# A minibinder meets an SH3 domain-containing protein

The starting design is a 63-residue minibinder with three helices and a long opening loop. It rests that loop and its first two helices against the strands and loops of its target, an SH3 domain-containing protein from Micromonosporaceae.

Target sequence: MRFSIARALRAGIAATLLTAGLGVATAQPAFAACGFSYVPSTNGDGSAIVKSGTWNLKDAYYADCANVGKVYGYDRVWLRCYVVNDYNNTWWYVRRDGTSLKGWISGDNIRIEEDISADYAYC

Starting design: QKLPGGDLPENAGPLIEAASKATGISGDELVARLLANGRRYRAQGISAEERRARNAAYLKSLQ

Here is the predicted structure of the unmutated complex.
Amino acid sequence: MRFSIARALRAGIAATLLTAGLGVATAQPAFAACGFSYVPSTNGDGSAIVKSGTWNLKDAYYADCANVGKVYGYDRVWLRCYVVNDYNNTWWYVRRDGTSLKGWISGDNIRIEEDISADYAYC
Amino acid sequence: QKLPGGDLPENAGPLIEAASKATGISGDELVARLLANGRRYRAQGISAEERRARNAAYLKSLQ
């Protein structure tokens, strides 16, 4: 079990900075963002079932990327394509069944529904 | 449009949660069972629609 994610301090923090001098203190954005987003054009086949719990869909393929929505345990997601990130973790770009919501989820948080005819596409 | 090839029925979440509550079996284990059922049914040549129907019936039988 990995606990390397900056956990509670990422969620919803509105840091108020007081500055002497030139500016008004503003809330800083949350530091959960990974500095980029990626919407792939590849749309392969397949589906998966989300593991128990609540999982954020991300705007790119690292755990510290920004959240774009949620999926819940036992939801079906439609697989579009996958990558293997710099930590050697597989991430899938998916669409939440019954919605237009798309985003990235770690392969560790889903179970693929086996389909021998599916074209599981690399992004 | 390709047909859905998955083994779980549409909107399986409520069925899984109800079966889990009734039996004490975790939802993750129930999903694993449904996928194992699907592999067995597929080896028998059973269509995707029928595999999903049998899995829905399996969950309902646990309640």

In the binder's opening loop, K2 forms a salt bridge with target D45, P4 lies against target W78, and L8 against target I49. Binder D7 and L8 add backbone hydrogen bonds to target E113, and L8 makes another to target R76. On helix 1, I16 meets target Y74.

Along helix 2, D28 hydrogen-bonds to target S52, V31 covers target I49 and Y74, and L35 leans on target R111 and E113. Binder R39 and R42 both reach target E114.

Every structure here is computed, and every verdict on binding is a prediction from the modelled interface, not a measurement.

## Helix 3 and the rim of the interface

What does A48L do in helix 3? Predicted binding is greatly improved, and this variant becomes the incumbent, the design that new changes are made on and compared with. Neither alanine nor leucine holds a contact with the target here. Elsewhere, binder L3 now settles against target D45 and A118, while binder R52 comes near the similarly charged target R76. The effect may be indirect, through how the binder folds or sits.

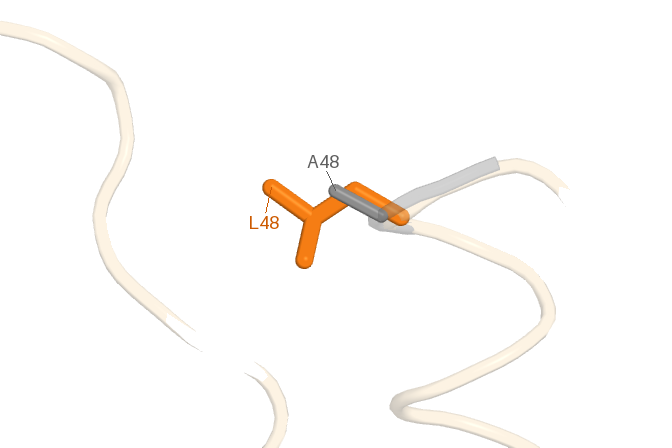
A48L, with the old side chain gray and the new one orange; target residues, blue in close-ups, are too distant to appear here. Here and below, any dashes link polar atoms that lie close in one sampled model; a bond that most other predictions lack is treated as absent in the text.

How do P9V in the opening loop, I16L in helix 1 and R52V in helix 3 fare together? Predicted binding is sharply reduced, and the variant cannot be placed reliably on the target. Removing R52 should ease any repulsion from target R76, but the other changes replace a rigid proline beside that arginine and reshape the side chain on target Y74. Their effects cannot be separated.

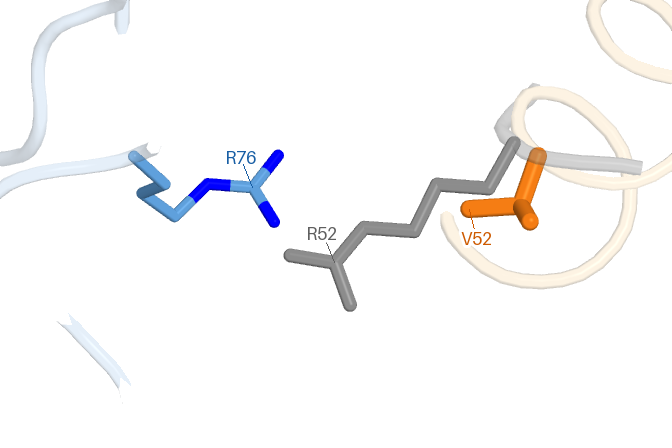
R52V beside target R76, with the variant laid onto the earlier design's pose.

## The face of helix 2

What happens with D28T, near the start of helix 2? Predicted binding is greatly reduced, with no dependable bound arrangement. The aspartate sits against target S52 and hydrogen-bonds to both its backbone and its side chain. Threonine is uncharged and branches close to the backbone, so it probably cannot reproduce the carboxylate's bonds.

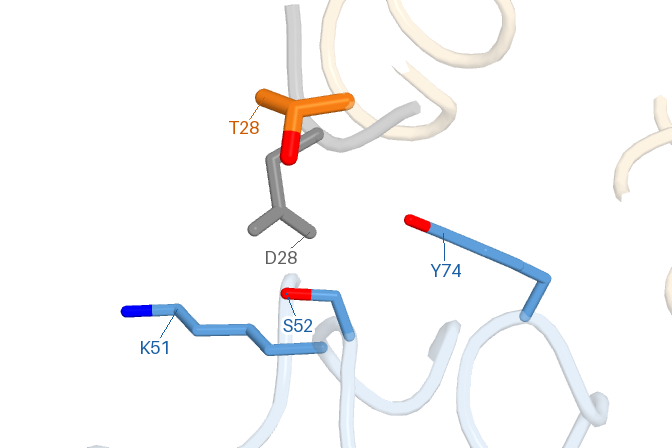
D28T with target K51, S52 and Y74.

What about T23Q in helix 1, with A32D and L35I in helix 2? Predicted binding is improved, and all three join A48L in the incumbent. Where alanine only grazed target R111, D32 forms a salt bridge with it. I35 keeps leucine's contact with target R111 but trades target E113 for E114, and binder D28 gains a contact with target K51. Position 23 stays off the interface. The new charge pair is a plausible reason for the gain, though it is not tested alone.

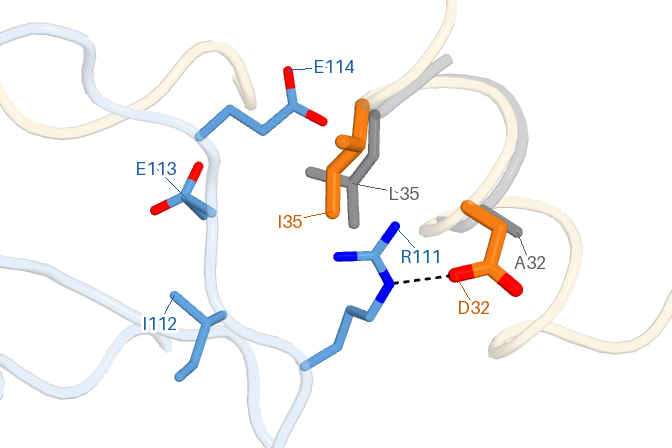
L35I and A32D with target R111, I112, E113 and E114.

## Loops and their helical neighbours

What comes of replacing glycines with G6K in the opening loop, G13P in helix 1 and G27S in helix 2? Predicted binding is reduced by a wide margin, and the binder's placement becomes uncertain. G6 lies lightly against target S47, R76, E113 and E114, while the other two glycines skim target Y74. These spots may have little room for side chains, and proline could also disturb helix 1.

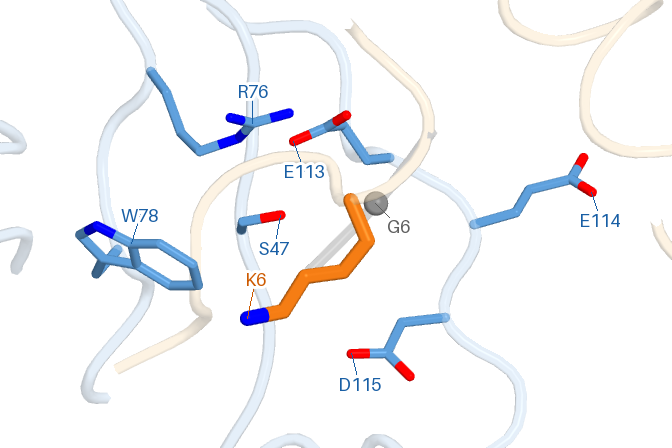
G6K overlaid on the earlier pose, among target S47, R76, W78, E113, E114 and D115.

And if G6K comes with I35D and R42N in helix 2? Again predicted binding is greatly reduced, and no convincing complex emerges. I35D puts a negative charge where a hydrophobic side chain met target R111 and E114, while R42N removes a positive charge near that same glutamate. Either could hurt, so the lysine cannot be singled out.

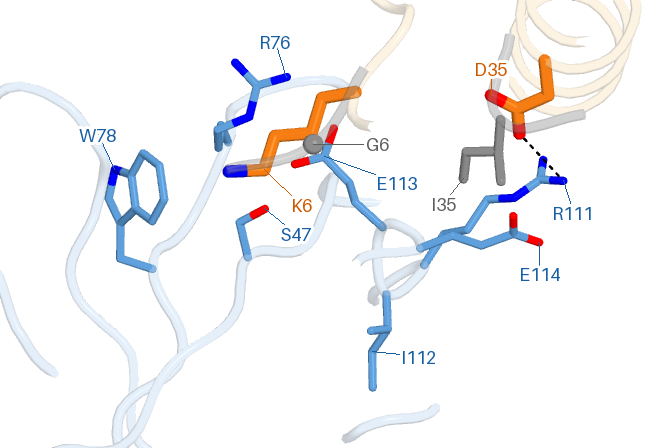
G6K and I35D with target residues including S47, R76, R111 and E114.

Does the binder's S47P, in the loop before helix 3, make a difference? Predicted binding is essentially unchanged, and the incumbent keeps its serine. Neither residue has a lasting contact with the target, and this loop appears to tolerate proline's restricted backbone.

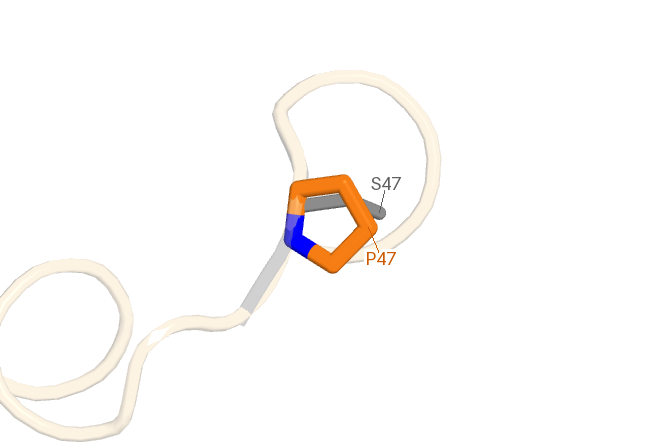
The binder's S47P, with no target residue near enough to draw.

How does the design respond to K2N in the opening loop, R42P in helix 2 and R52K in helix 3? Predicted binding is strongly reduced, leaving no trustworthy pose. In the incumbent, K2 hydrogen-bonds to the backbone of target N43 and G44, R42 brushes target E114, and R52 lies near target R76. R52K preserves the charge, whereas R42P removes one and may disrupt its helix, making it a reasonable but unproven suspect.

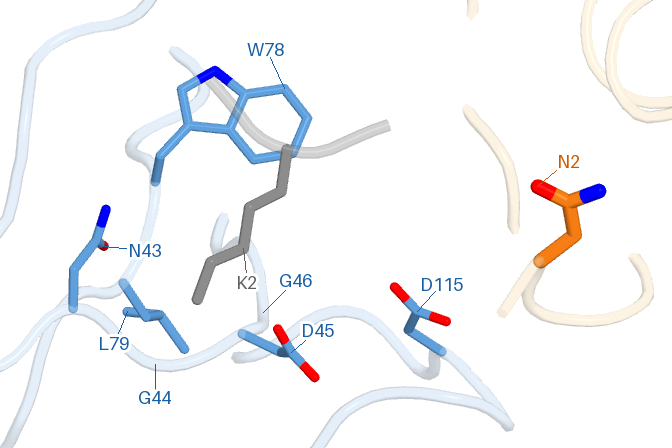
K2N superimposed on the earlier pose, near target N43, G44, D45 and W78.

## Along the opening loop and helix 2

What does E10Q do in the opening loop? It leaves predicted binding about unchanged and is not carried forward. The glutamate forms a salt bridge with target R76 but also sits near the negative target D97. Glutamine gives up the bridge and hydrogen-bonds to that aspartate, so the loss and gain may roughly cancel.

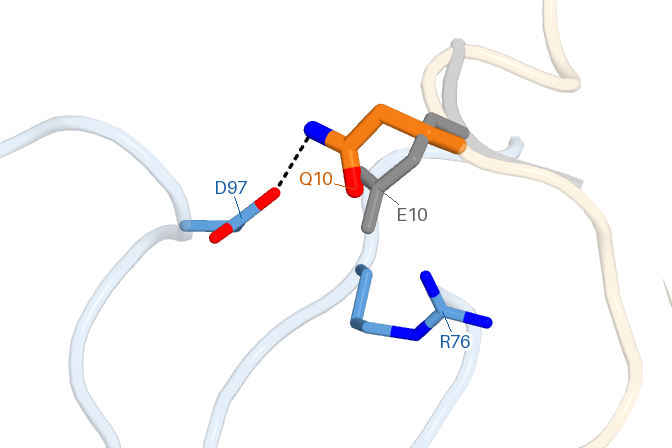
E10Q with target R76 and D97.

What follows from G5Y in the same loop? Predicted binding is greatly reduced. Glycine makes only glancing contact with target S47, W78 and D115, whereas tyrosine lies against target D45, G46, E114 and A118. Binder D32 also gains packing against target R111. The added contacts do not explain the loss; perhaps the loop needs glycine's small size or flexibility to sit well.

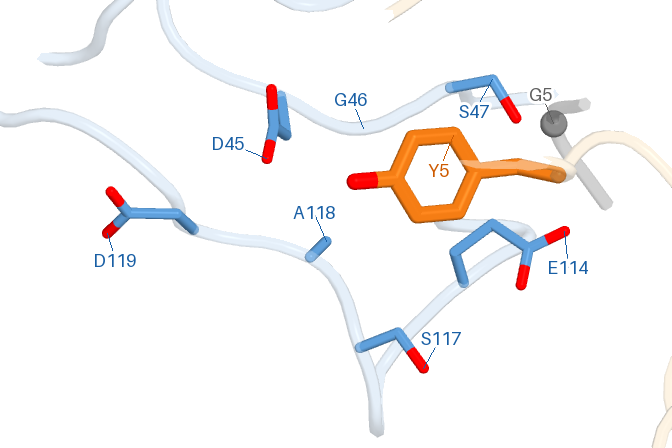
G5Y among target residues including D45, G46, E114 and A118.

Where do G6D in the loop and V31H and D32E in helix 2 lead? Predicted binding is heavily reduced, and the model finds no secure placement. V31 rests on target I49 and R111, a site that may not suit a larger, more polar histidine. G6D adds an acid near target E113 and E114, and D32E lengthens the partner of target R111. Any of these could contribute.

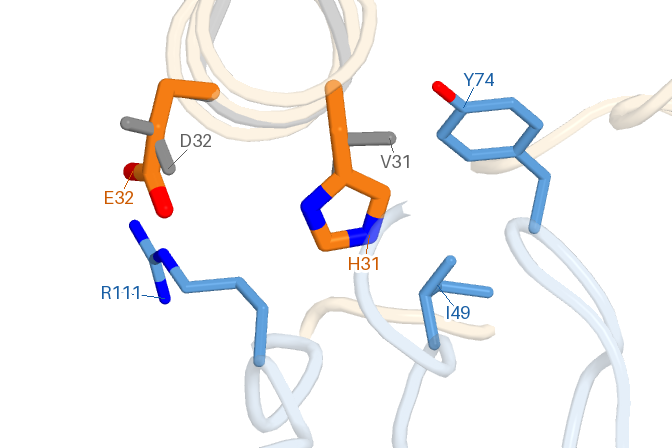
V31H and D32E laid onto the earlier pose, with target I49, Y74 and R111.

What does K2Q do at the start of the loop? Predicted binding is effectively unchanged, so lysine stays. Glutamine rests against target D45 instead of bonding to the backbone of target N43 and G44. A positive charge therefore seems dispensable here.

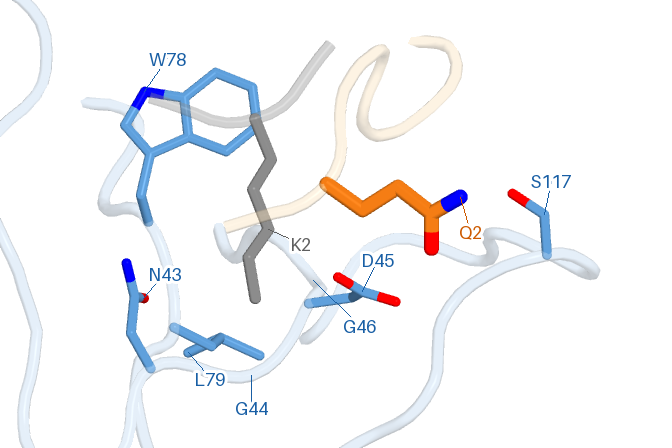
K2Q with target residues including N43, G44 and D45.

How about R42E, a charge reversal late in helix 2? This change alone leaves predicted binding greatly reduced and the pose unresolved. Although arginine makes only slight contact with target E114, that residue belongs to an acidic run from E113 to D115. Losing attraction to this patch would also fit the trials containing R42N and R42P, and glutamate probably adds repulsion.

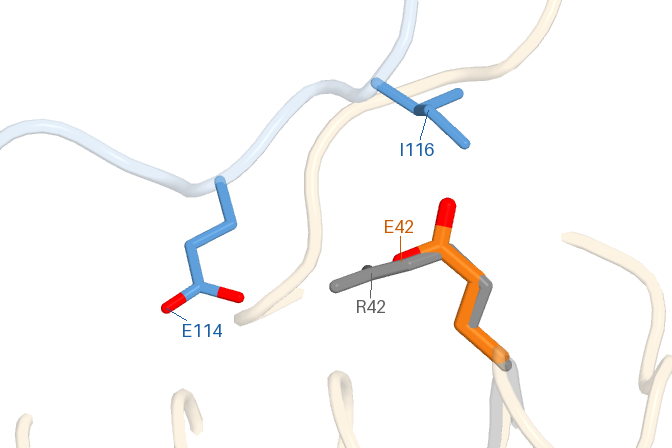
R42E placed on the earlier pose, beside target E114 and I116.

## Small and charged residues across the interface

What is the effect of G5S in the loop, G13Q in helix 1 and G27T in helix 2? Predicted binding is steeply reduced, with no reliable fit. Each change adds a side chain where a glycine just reaches the target, near target S47, W78 and D115 for G5 and target Y74 for the others. Crowding or lost backbone freedom would fit the earlier trials at these positions.

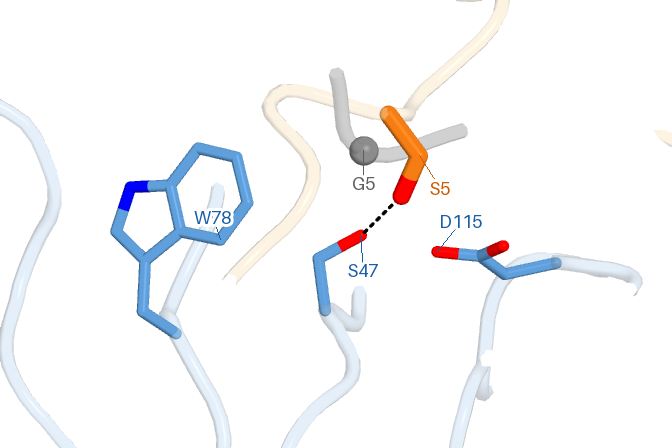
G5S with target S47, W78 and D115.

What if E10D in the loop accompanies D28L and D32E in helix 2? Predicted binding is greatly reduced, and the bound position is uncertain. E10D and D32E keep their charges but alter their reach toward target R76 and R111, respectively. Leucine's side chain cannot make the hydrogen bonds from D28 to target S52, which seems a likely contributor given D28T.

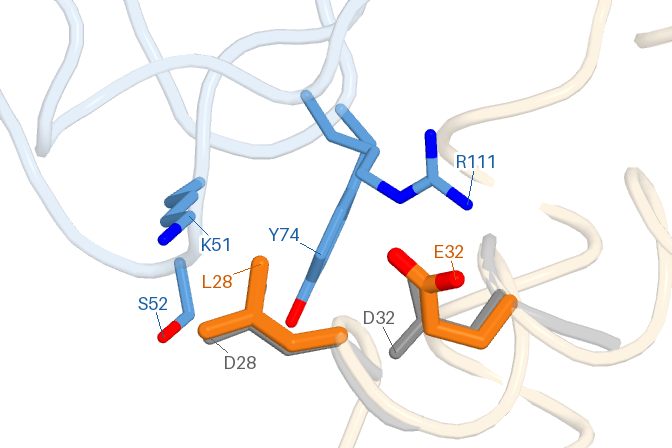
D28L and D32E overlaid on the earlier pose, with target K51, S52, Y74 and R111.

How do K2R and G6F in the loop combine with V31K in helix 2? Predicted binding is severely reduced, without a credible pose. K2R is conservative, but phenylalanine brings a bulky ring to glycine's place near target R76 and E113. V31K replaces a hydrophobic contact on target I49 with a positive charge beside target R111. These two look the likelier causes, though neither is isolated.

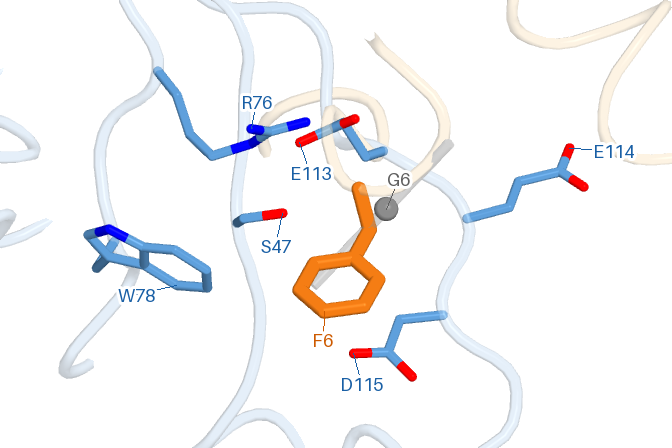
G6F superimposed on the earlier pose, among target S47, R76, W78, E113, E114 and D115.

What happens when the opening loop takes G5E, P9K and E10K? Predicted binding is far reduced, and the complex cannot be modelled with confidence. G5E puts an acid near target D115, and both lysines would lie near the positive target R76, one replacing its salt-bridge partner. Repulsion and an altered loop shape are both plausible.

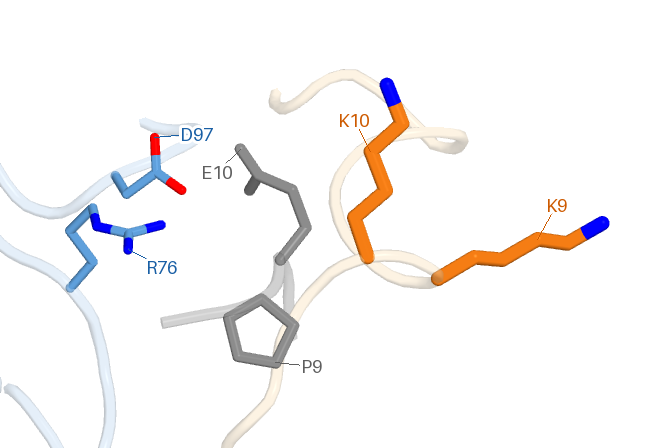
E10K and P9K laid onto the earlier pose, with target R76 and D97.

What do G5A in the loop, E17D in helix 1 and D32S in helix 2 produce? Predicted binding is greatly reduced. The shorter D17 scarcely reaches target Y74, where glutamate rested, and S32 offers target R111 a hydrogen bond in place of a salt bridge. Binder D28 also loses its contact with target K51. A5 gains a backbone hydrogen bond to target D115, apparently too little to compensate.

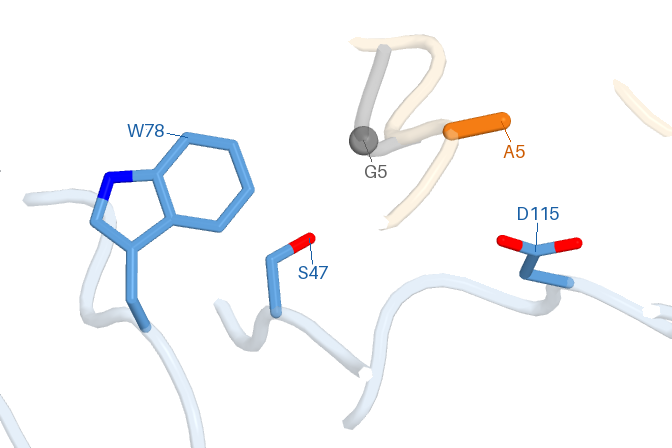
G5A with target S47, W78 and D115.

## What this target wants from a binder

The best design overall carries A48L, T23Q, A32D and L35I. Its predicted binding is greatly improved over the start, and its interface is modelled with confidence.

Final design: QKLPGGDLPENAGPLIEAASKAQGISGDELVDRLIANGRRYRAQGISLEERRARNAAYLKSLQ

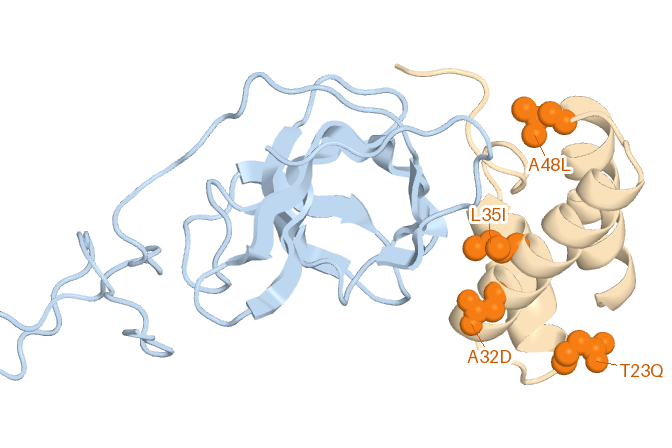
The whole final complex, with the target pale blue, the binder pale orange and side chains that differ from the start as orange spheres.

The predictions favor a helix 2 that mixes charged and hydrophobic side chains: aspartate at 28 for target S52, valine at 31 for target I49, aspartate at 32 for target R111, and isoleucine at 35 against target R111 and E114. Arginines at 39 and 42 face the target's acidic loop. Of these positions, only 28 and 42 are supported by single changes. Away from the interface, leucine is favored over alanine at binder position 48.

In the opening loop, the favored design keeps the backbone bonds from D7 and L8 to target E113 and R76, with glycine at 5 and probably at 6. On helix 1, I16 and E17 cover target Y74. Binder positions 2 and 10 accept glutamine, and 47 accepts proline.

The predictions argue against threonine at binder position 28, an acid at 42 and bulk at 5. Less certainly, because the changes come in groups, they also disfavor polar or charged residues at 31 and 35 and replacing the glycines beside target Y74.